# Minibinder mutations at the surface of a glutathione-dependent peroxiredoxin

The target was a glutathione-dependent peroxiredoxin: MTIKAGDRVPDGTLTEFIETETAGCTLGPNAFQVADLVKGKKIALFAVPGAFTPTCSAKHLPGYVEQAAALRAKGIDEIWCVAVNDAFVMGAWGREQQAGGKVRMLADGSALWTTALGLELDLVQRGMGVRSQRYSALIDDGVVKQLNIEAPGKFEVSDAATMLAQA

The starting design was an 87-residue minibinder: GHYFDVGYFAFMARLMLPEFFKAFREGKLKTEKDFREYLRKNGISEEDIEVFFIFFPVESFSPKELLKAFDEQEKLLKEFREWKKKQ

The predicted pose of the binder on its target:
Amino acid sequence: MTIKAGDRVPDGTLTEFIETETAGCTLGPNAFQVADLVKGKKIALFAVPGAFTPTCSAKHLPGYVEQAAALRAKGIDEIWCVAVNDAFVMGAWGREQQAGGKVRMLADGSALWTTALGLELDLVQRGMGVRSQRYSALIDDGVVKQLNIEAPGKFEVSDAATMLAQA
Amino acid sequence: GHYFDVGYFAFMARLMLPEFFKAFREGKLKTEKDFREYLRKNGISEEDIEVFFIFFPVESFSPKELLKAFDEQEKLLKEFREWKKKQ
Repeated sequence: MTIKAGDRVPDGTLTEFIETETAGCTLGPNAFQVADLVKGKKIALFAVPGAFTPTCSAKHLPGYVEQAAALRAKGIDEIWCVAVNDAFVMGAWGREQQAGGKVRMLADGSALWTTALGLELDLVQRGMGVRSQRYSALIDDGVVKQLNIEAPGKFEVSDAATMLAQA
Repeated sequence: GHYFDVGYFAFMARLMLPEFFKAFREGKLKTEKDFREYLRKNGISEEDIEVFFIFFPVESFSPKELLKAFDEQEKLLKEFREWKKKQ
């Protein structure tokens, strides 16, 4: 079943390459439980079929990076980019896109959380494994308030401007 | 050095040969129909063409944005091919 507005996001593990050592985190890949990450937070999440891919790099991620301050002014606590990639790839992509301090680059490297949402994209026969569909979600304390899923081959509803209007 | 998404780049390396980028710059590839016809003529399956558009929904780009995205993709594919040669 695909998640819908009104549902609580499932728990799962996302990883993140941490660039600055802080209490509880070491440099490099760190694992986080989604239930802990969403607790008491308003989150603008967008998901992409893969890091370093064209639309993701040219439009999707840059849009959220550019709108990060406006989204936070609307009450968004964190902005998440999720992809079925490992934390090293997501970290490198985030550095190239200057996402630090603006967008958290969260890796669902085994596609387990993405599959639990029902938003997977099966590309096994194409040598890419299981990936994520392109979508965005506004999540408040773990509950999905808005969900924008792109039709295949489209990029029309999951962009930052739409999220900003919904926030 | 980049961390390569090897599955993605291996897939796209087969679809986006140097001739693809030349055809684009010559103005032969502008609409989704143009890209479909080009890929089909070059032996790419309909299933792979749909996957291409999942990653490149070309109608969501202005011409300037598309040129920039393809220039960046061509650079990355060149780096990927060089990386593969060293393996």

The target site combined a nonpolar stretch (P49, F52, P54, L121, L123, M128), a loop spanning G153 to F155, and the basic residues K59, R126 and R131. All structures and changes in binding described here were computed, and none was measured. Each design was compared with the template, the best design up to that point. Mutated positions always belong to the binder.

## The nonpolar center and its rim

The first design carried F to W at positions 55 and 61. Binder F55 had rested on target P49, T53, L123 and M128, with a backbone hydrogen bond to T55, while binder F61 lay against target T55 and K59. Predicted binding was weaker. No reliable pose emerged, so crowding by the larger rings was only a possible explanation.

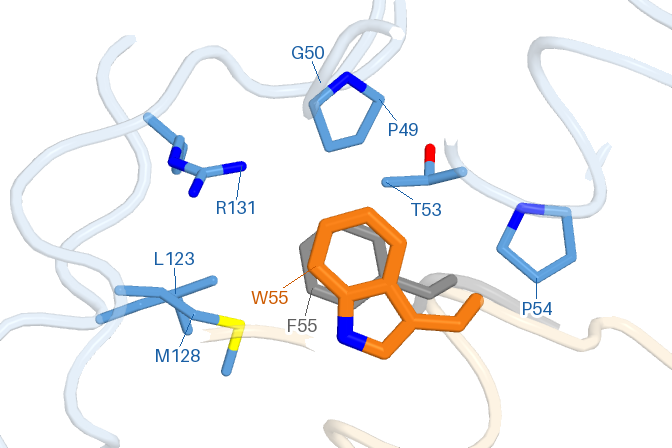
F to W at position 55 near target P49, T53, L123 and M128, with the old side chain gray, the new one orange and target residues blue. Each close-up shows one of several predicted models, with close polar atoms joined by dashes; only those that persist from model to model count as bonds in the text.

Next came D to V at position 5 and F to L at position 56. Binder D5 had formed a hydrogen bond with target N85 and a salt bridge with R131, and binder F56 had touched target P54. The design underperformed in silico and could not be placed with confidence. Valine can make neither polar interaction, which may have contributed.

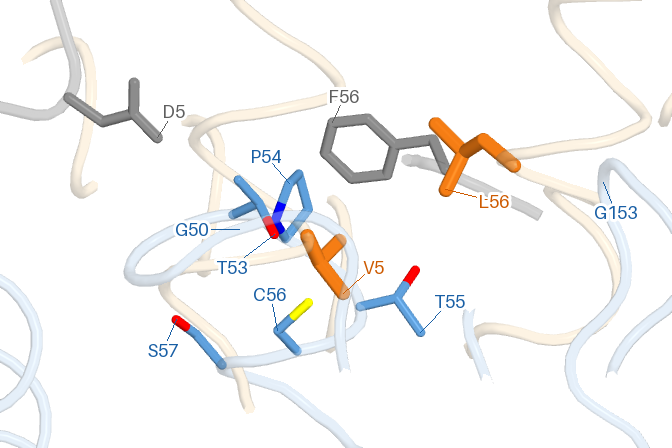
D to V at position 5 and F to L at position 56, overlaid on the earlier pose, with target T53, P54, T55 and G153.

Another design paired V to L at position 51 with S to A at position 60. The valine had contacted target L123, and the serine had hydrogen-bonded to target K59 and the F155 backbone. Predicted affinity fell sharply. The pose was uncertain, leaving both the added bulk and the missing hydroxyl as candidate causes.

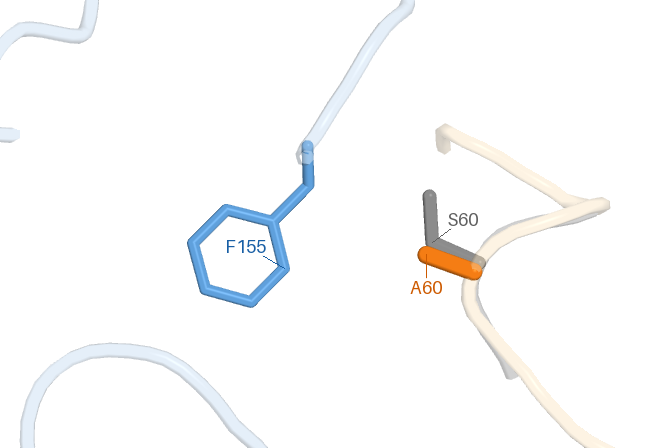
S to A at position 60, beside target F155.

I to T at position 54, where isoleucine had lain on target L121, was combined with F to W at position 55 in the nonpolar center. Predicted binding was much weaker, with no dependable pose. A small polar threonine plausibly covered a leucine less well.

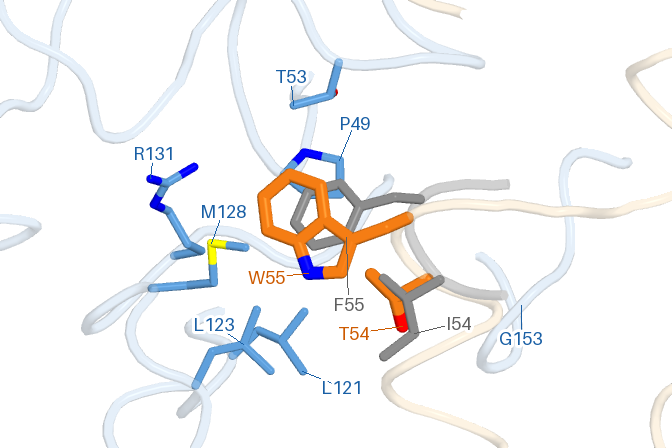
F to W at position 55 and I to T at position 54, with target P49, L121, L123 and M128.

F to W at position 55 was also paired with E to L at position 65, whose glutamate had formed a salt bridge with target K59. This design underperformed by a wide margin in silico, again without a trustworthy pose. Every design with binder W55 had lost ground, suggesting limited room there, although that mutation was never tested alone.

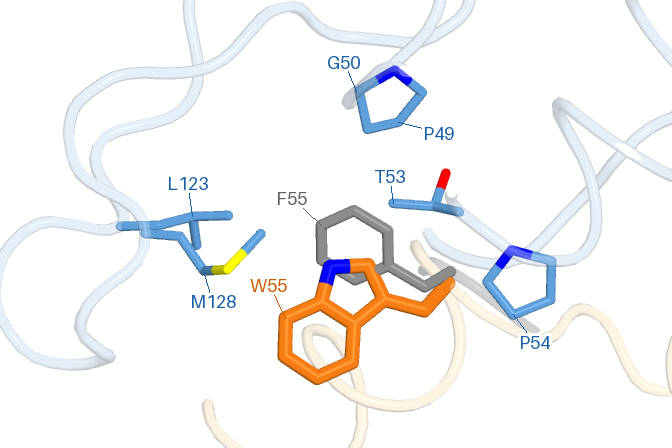
F to W at position 55, among target P49, T53, P54, L123 and M128.

## Helix 5 and the preceding loop

E to H at position 72 changed a helix 5 residue that had no persistent contact with the target. Predicted affinity rose, and this design became the template. The histidine lay against target E96 and hydrogen-bonded to it, while target R126 exchanged its contact with binder F11 for one with V51. Replacing an acid near another acid probably relieved repulsion as well as supplying a hydrogen bond.

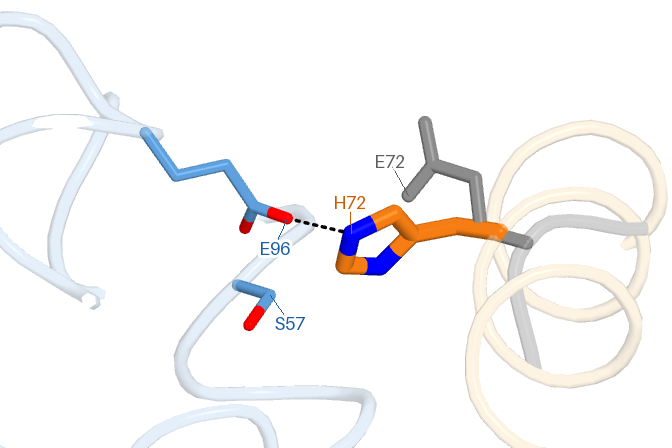
E to H at position 72, with target S57 and E96.

Two loop mutations followed, F to A at position 56 and F to L at position 61. In the template, these rings had touched target P54 and target T55, A58 and K59, respectively. The design strongly outperformed the template in silico and replaced it. The alanine still reached target P54, and the leucine retained only K59. Binder I54 gained contact with target P49 and a backbone hydrogen bond to R134. Smaller side chains may have let the neighboring backbone settle closer, but the two contributions could not be separated.

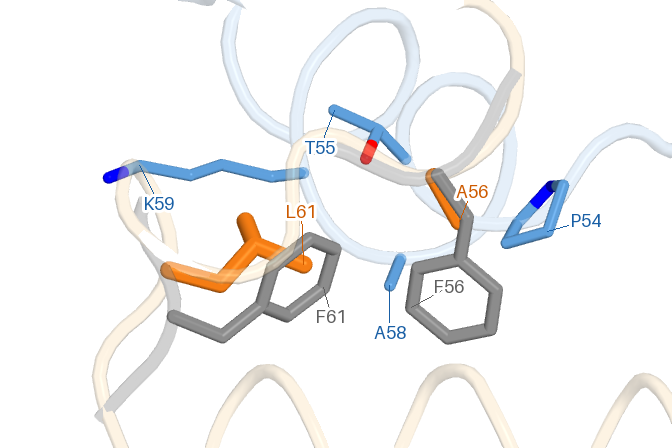
F to L at position 61 and F to A at position 56, with target P54, T55, A58 and K59.

## The N-terminal loop and the helical contacts

D to N at position 5 was combined with I to V at position 54. The aspartate had engaged target N85 and R131, and the isoleucine had covered target P49, L121 and P152. Predicted binding weakened. The asparagine hydrogen-bonded to target R131 and the A51 backbone but made no salt bridge, and the valine no longer reached L121 or P152. Despite added contacts at target R126 and M128, binder Y3 lost target F88 and V89, and binder F9 lost target F52. The missing charge and shorter reach could both have mattered.

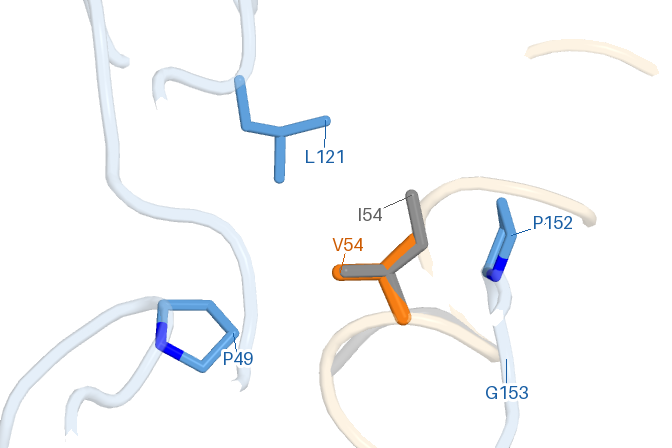
I to V at position 54, with target P49, L121, P152 and G153.

The next design carried Y to W at position 3 and Q to D at position 73. The tyrosine had rested on target F88, V89 and A92, while the glutamine had touched target P54 and hydrogen-bonded to the F52 backbone. Predicted affinity dropped steeply. The tryptophan held no lasting contact, and the aspartate only grazed P54. Other contacts shifted, and binder I54 lost its bond to target R134. Aspartate cannot donate a hydrogen bond to a backbone carbonyl, which may explain part of the loss.

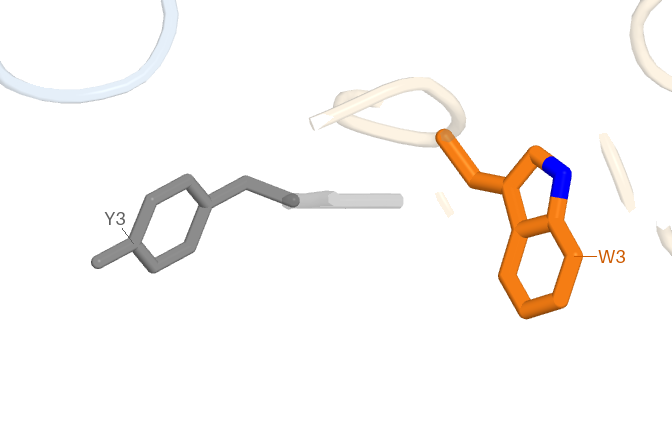
Y to W at position 3, with the old binder overlaid on the new pose and no target residue near enough to draw.

K to I at position 68 altered a residue that had only brushed target A58. Predicted binding was essentially unchanged, and the template was kept. The isoleucine sat against A58, and binder E47 formed a salt bridge with target R126, but these additions evidently counted for little.

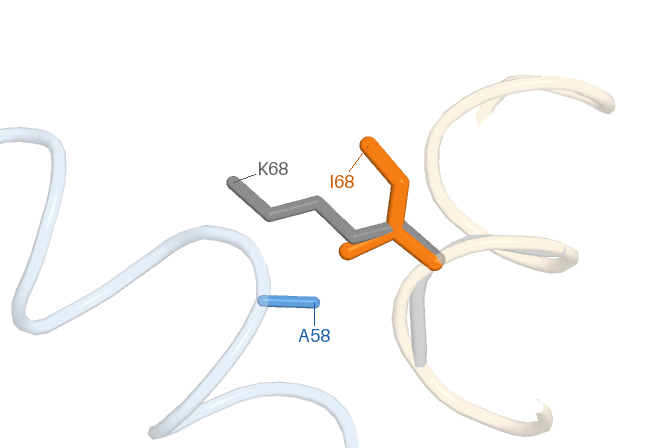
K to I at position 68, beside target A58.

## The target loop from G153 to E156

S to H at position 60 was tested with Q to M at position 73. The serine had bonded to the backbone of target F155, and the glutamine to that of target F52. Predicted affinity held level, so neither mutation was retained. The histidine preserved the F155 bond and also touched target K154 and E156. The methionine kept contact with target P54 but lost the F52 bond, while binder Y8 gained one to that backbone. Gains and losses may have canceled.

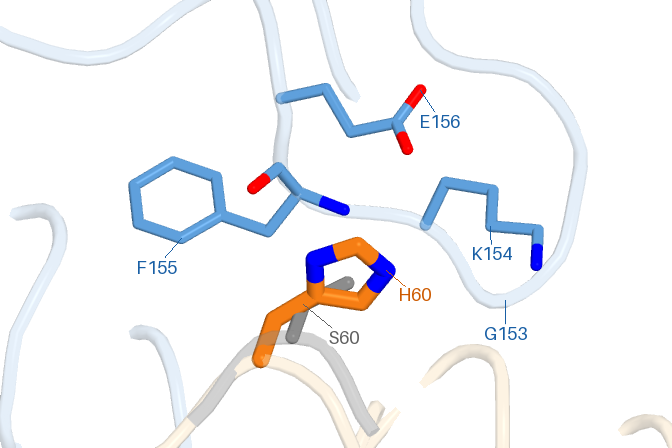
S to H at position 60, with target G153, K154, F155 and E156.

Y to Q at position 3 was paired with P to N at position 57. The tyrosine had covered target F88, V89 and A92, and the proline had lain against target T55, G153 and K154. Predicted binding was stronger, making this the new template. The glutamine kept V89 and A92. The asparagine hydrogen-bonded to target T55, R134 and the G153 backbone and touched F155, while binder F55 regained a backbone bond to target T55. Unlike proline, asparagine can donate hydrogen bonds from both backbone and side chain. This network was a plausible source of the gain, though neither mutation was isolated.

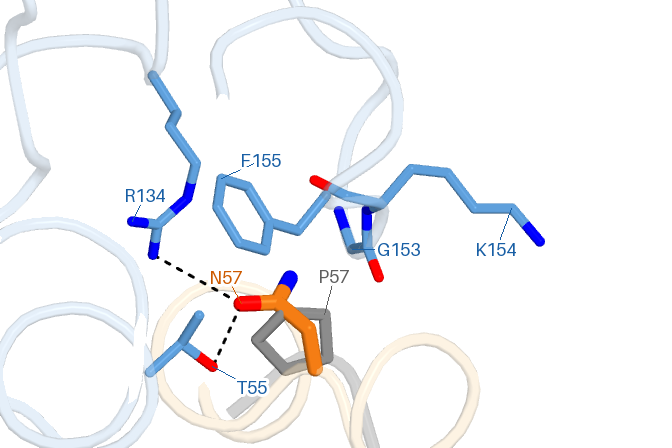
P to N at position 57, with target T55, R134, G153, K154 and F155.

## Polar and charged contacts around the center

E to Q at position 65 and H to R at position 72 changed the partners of target K59 and E96, respectively. The design underperformed the template in silico. The arginine formed a salt bridge with E96, but the glutamine touched K59 without one. Binder N57 also lost its side-chain bonds to target T55 and R134. The new ion pair apparently did not offset these losses.

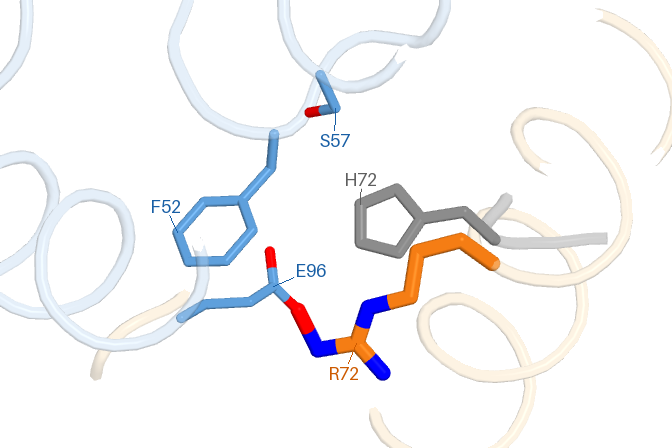
H to R at position 72, with target F52, S57 and E96.

D to W at position 5 and N to H at position 57 replaced the partner of target N85 and R131 and the partner of target T55, R134 and G153. Predicted affinity fell heavily, and no convincing pose was found. Both rings may have been too bulky to reproduce these short polar interactions.

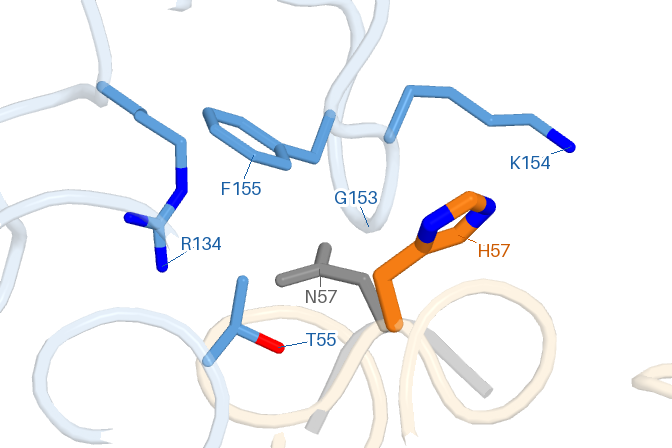
N to H at position 57, with target T55, R134, G153 and F155.

V to F at position 51, where valine had touched target L123 and R126, was combined with N to Q at position 57 in the same hydrogen-bond network. Predicted binding was far weaker, and the placement was unreliable. The extra methylene could have displaced the amide, and phenylalanine, like leucine earlier, may have overfilled position 51.

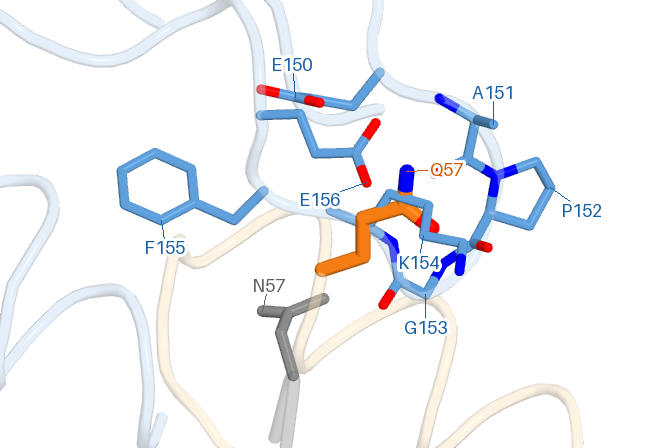
N to Q at position 57, overlaid on the earlier pose, with target P152, G153, K154 and F155.

E to Y at position 65 and Q to V at position 73 replaced residues bonded to target K59 and the F52 backbone, respectively. In silico, the design underperformed badly and gave no credible pose. As with every substitution at position 65, the charge opposite K59 was gone, a possible shared cause.

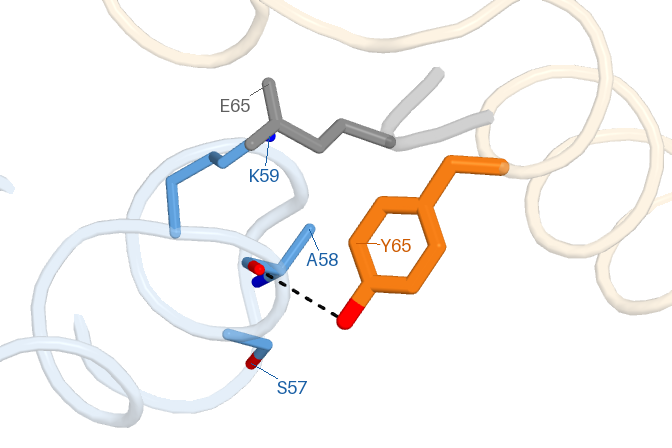
E to Y at position 65, with target S57, A58 and K59.

L to F at position 61 was paired with K to E at position 68. The leucine had contacted target K59, and the lysine target A58. A large fall in predicted affinity followed, with no well-defined pose. This fitted a preference for a smaller residue at position 61, although the charge reversal could equally have been responsible.

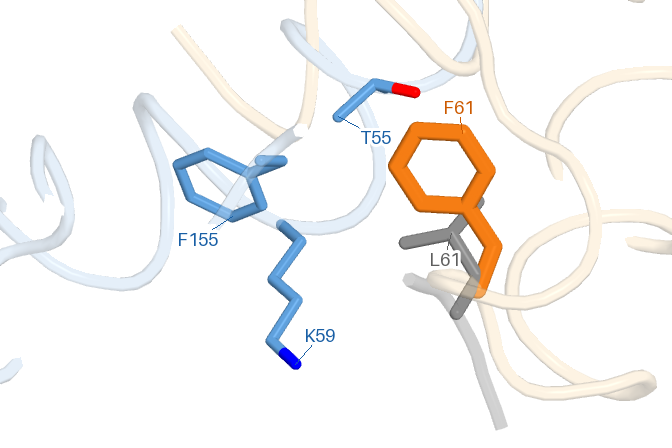
L to F at position 61, overlaid on the earlier pose, with target T55, K59 and F155.

## The whole interface

The best design carried Y to Q at position 3, F to A at position 56, P to N at position 57, F to L at position 61 and E to H at position 72. It far outperformed the starting design in silico, and its interface was modelled with confidence.

Its sequence was: GHQFDVGYFAFMARLMLPEFFKAFREGKLKTEKDFREYLRKNGISEEDIEVFFIFANVESLSPKELLKAFDHQEKLLKEFREWKKKQ

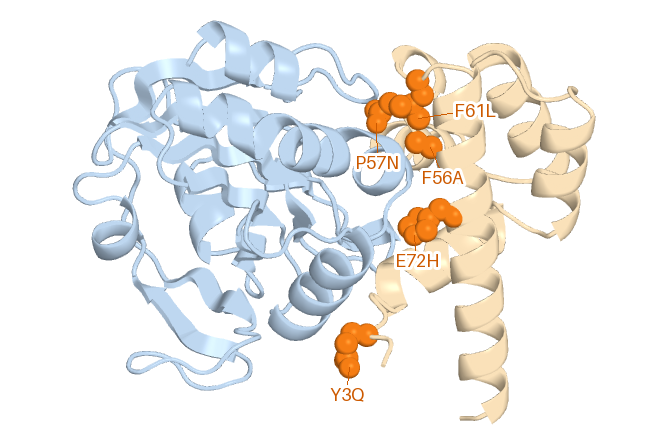
The final complex, with the target pale blue, the binder pale orange and side chains that differ from the start as orange spheres.

The predictions favored a closely fitted nonpolar center, with binder V51, I54 and F55 covering target P49, L121, L123 and M128, and modest side chains, A56 and L61, beside it. Around this center they favored a short amide at position 57 for target T55, R134 and G153, a hydrogen-bonding residue at position 60 for the F155 backbone, and histidine at position 72 for target E96. The preferred designs kept acids at positions 5 and 65 opposite target R131 and K59, and glutamine at position 73 beside target F52. Position 3 did not require an aromatic ring.

Because most mutations came in pairs, only the benefit of histidine at position 72 was isolated. With that caveat, the predictions argued against removing either acid, shortening binder I54, enlarging positions 51 or 55, exceeding asparagine in size at position 57, or placing tryptophan at positions 3, 5 or 61.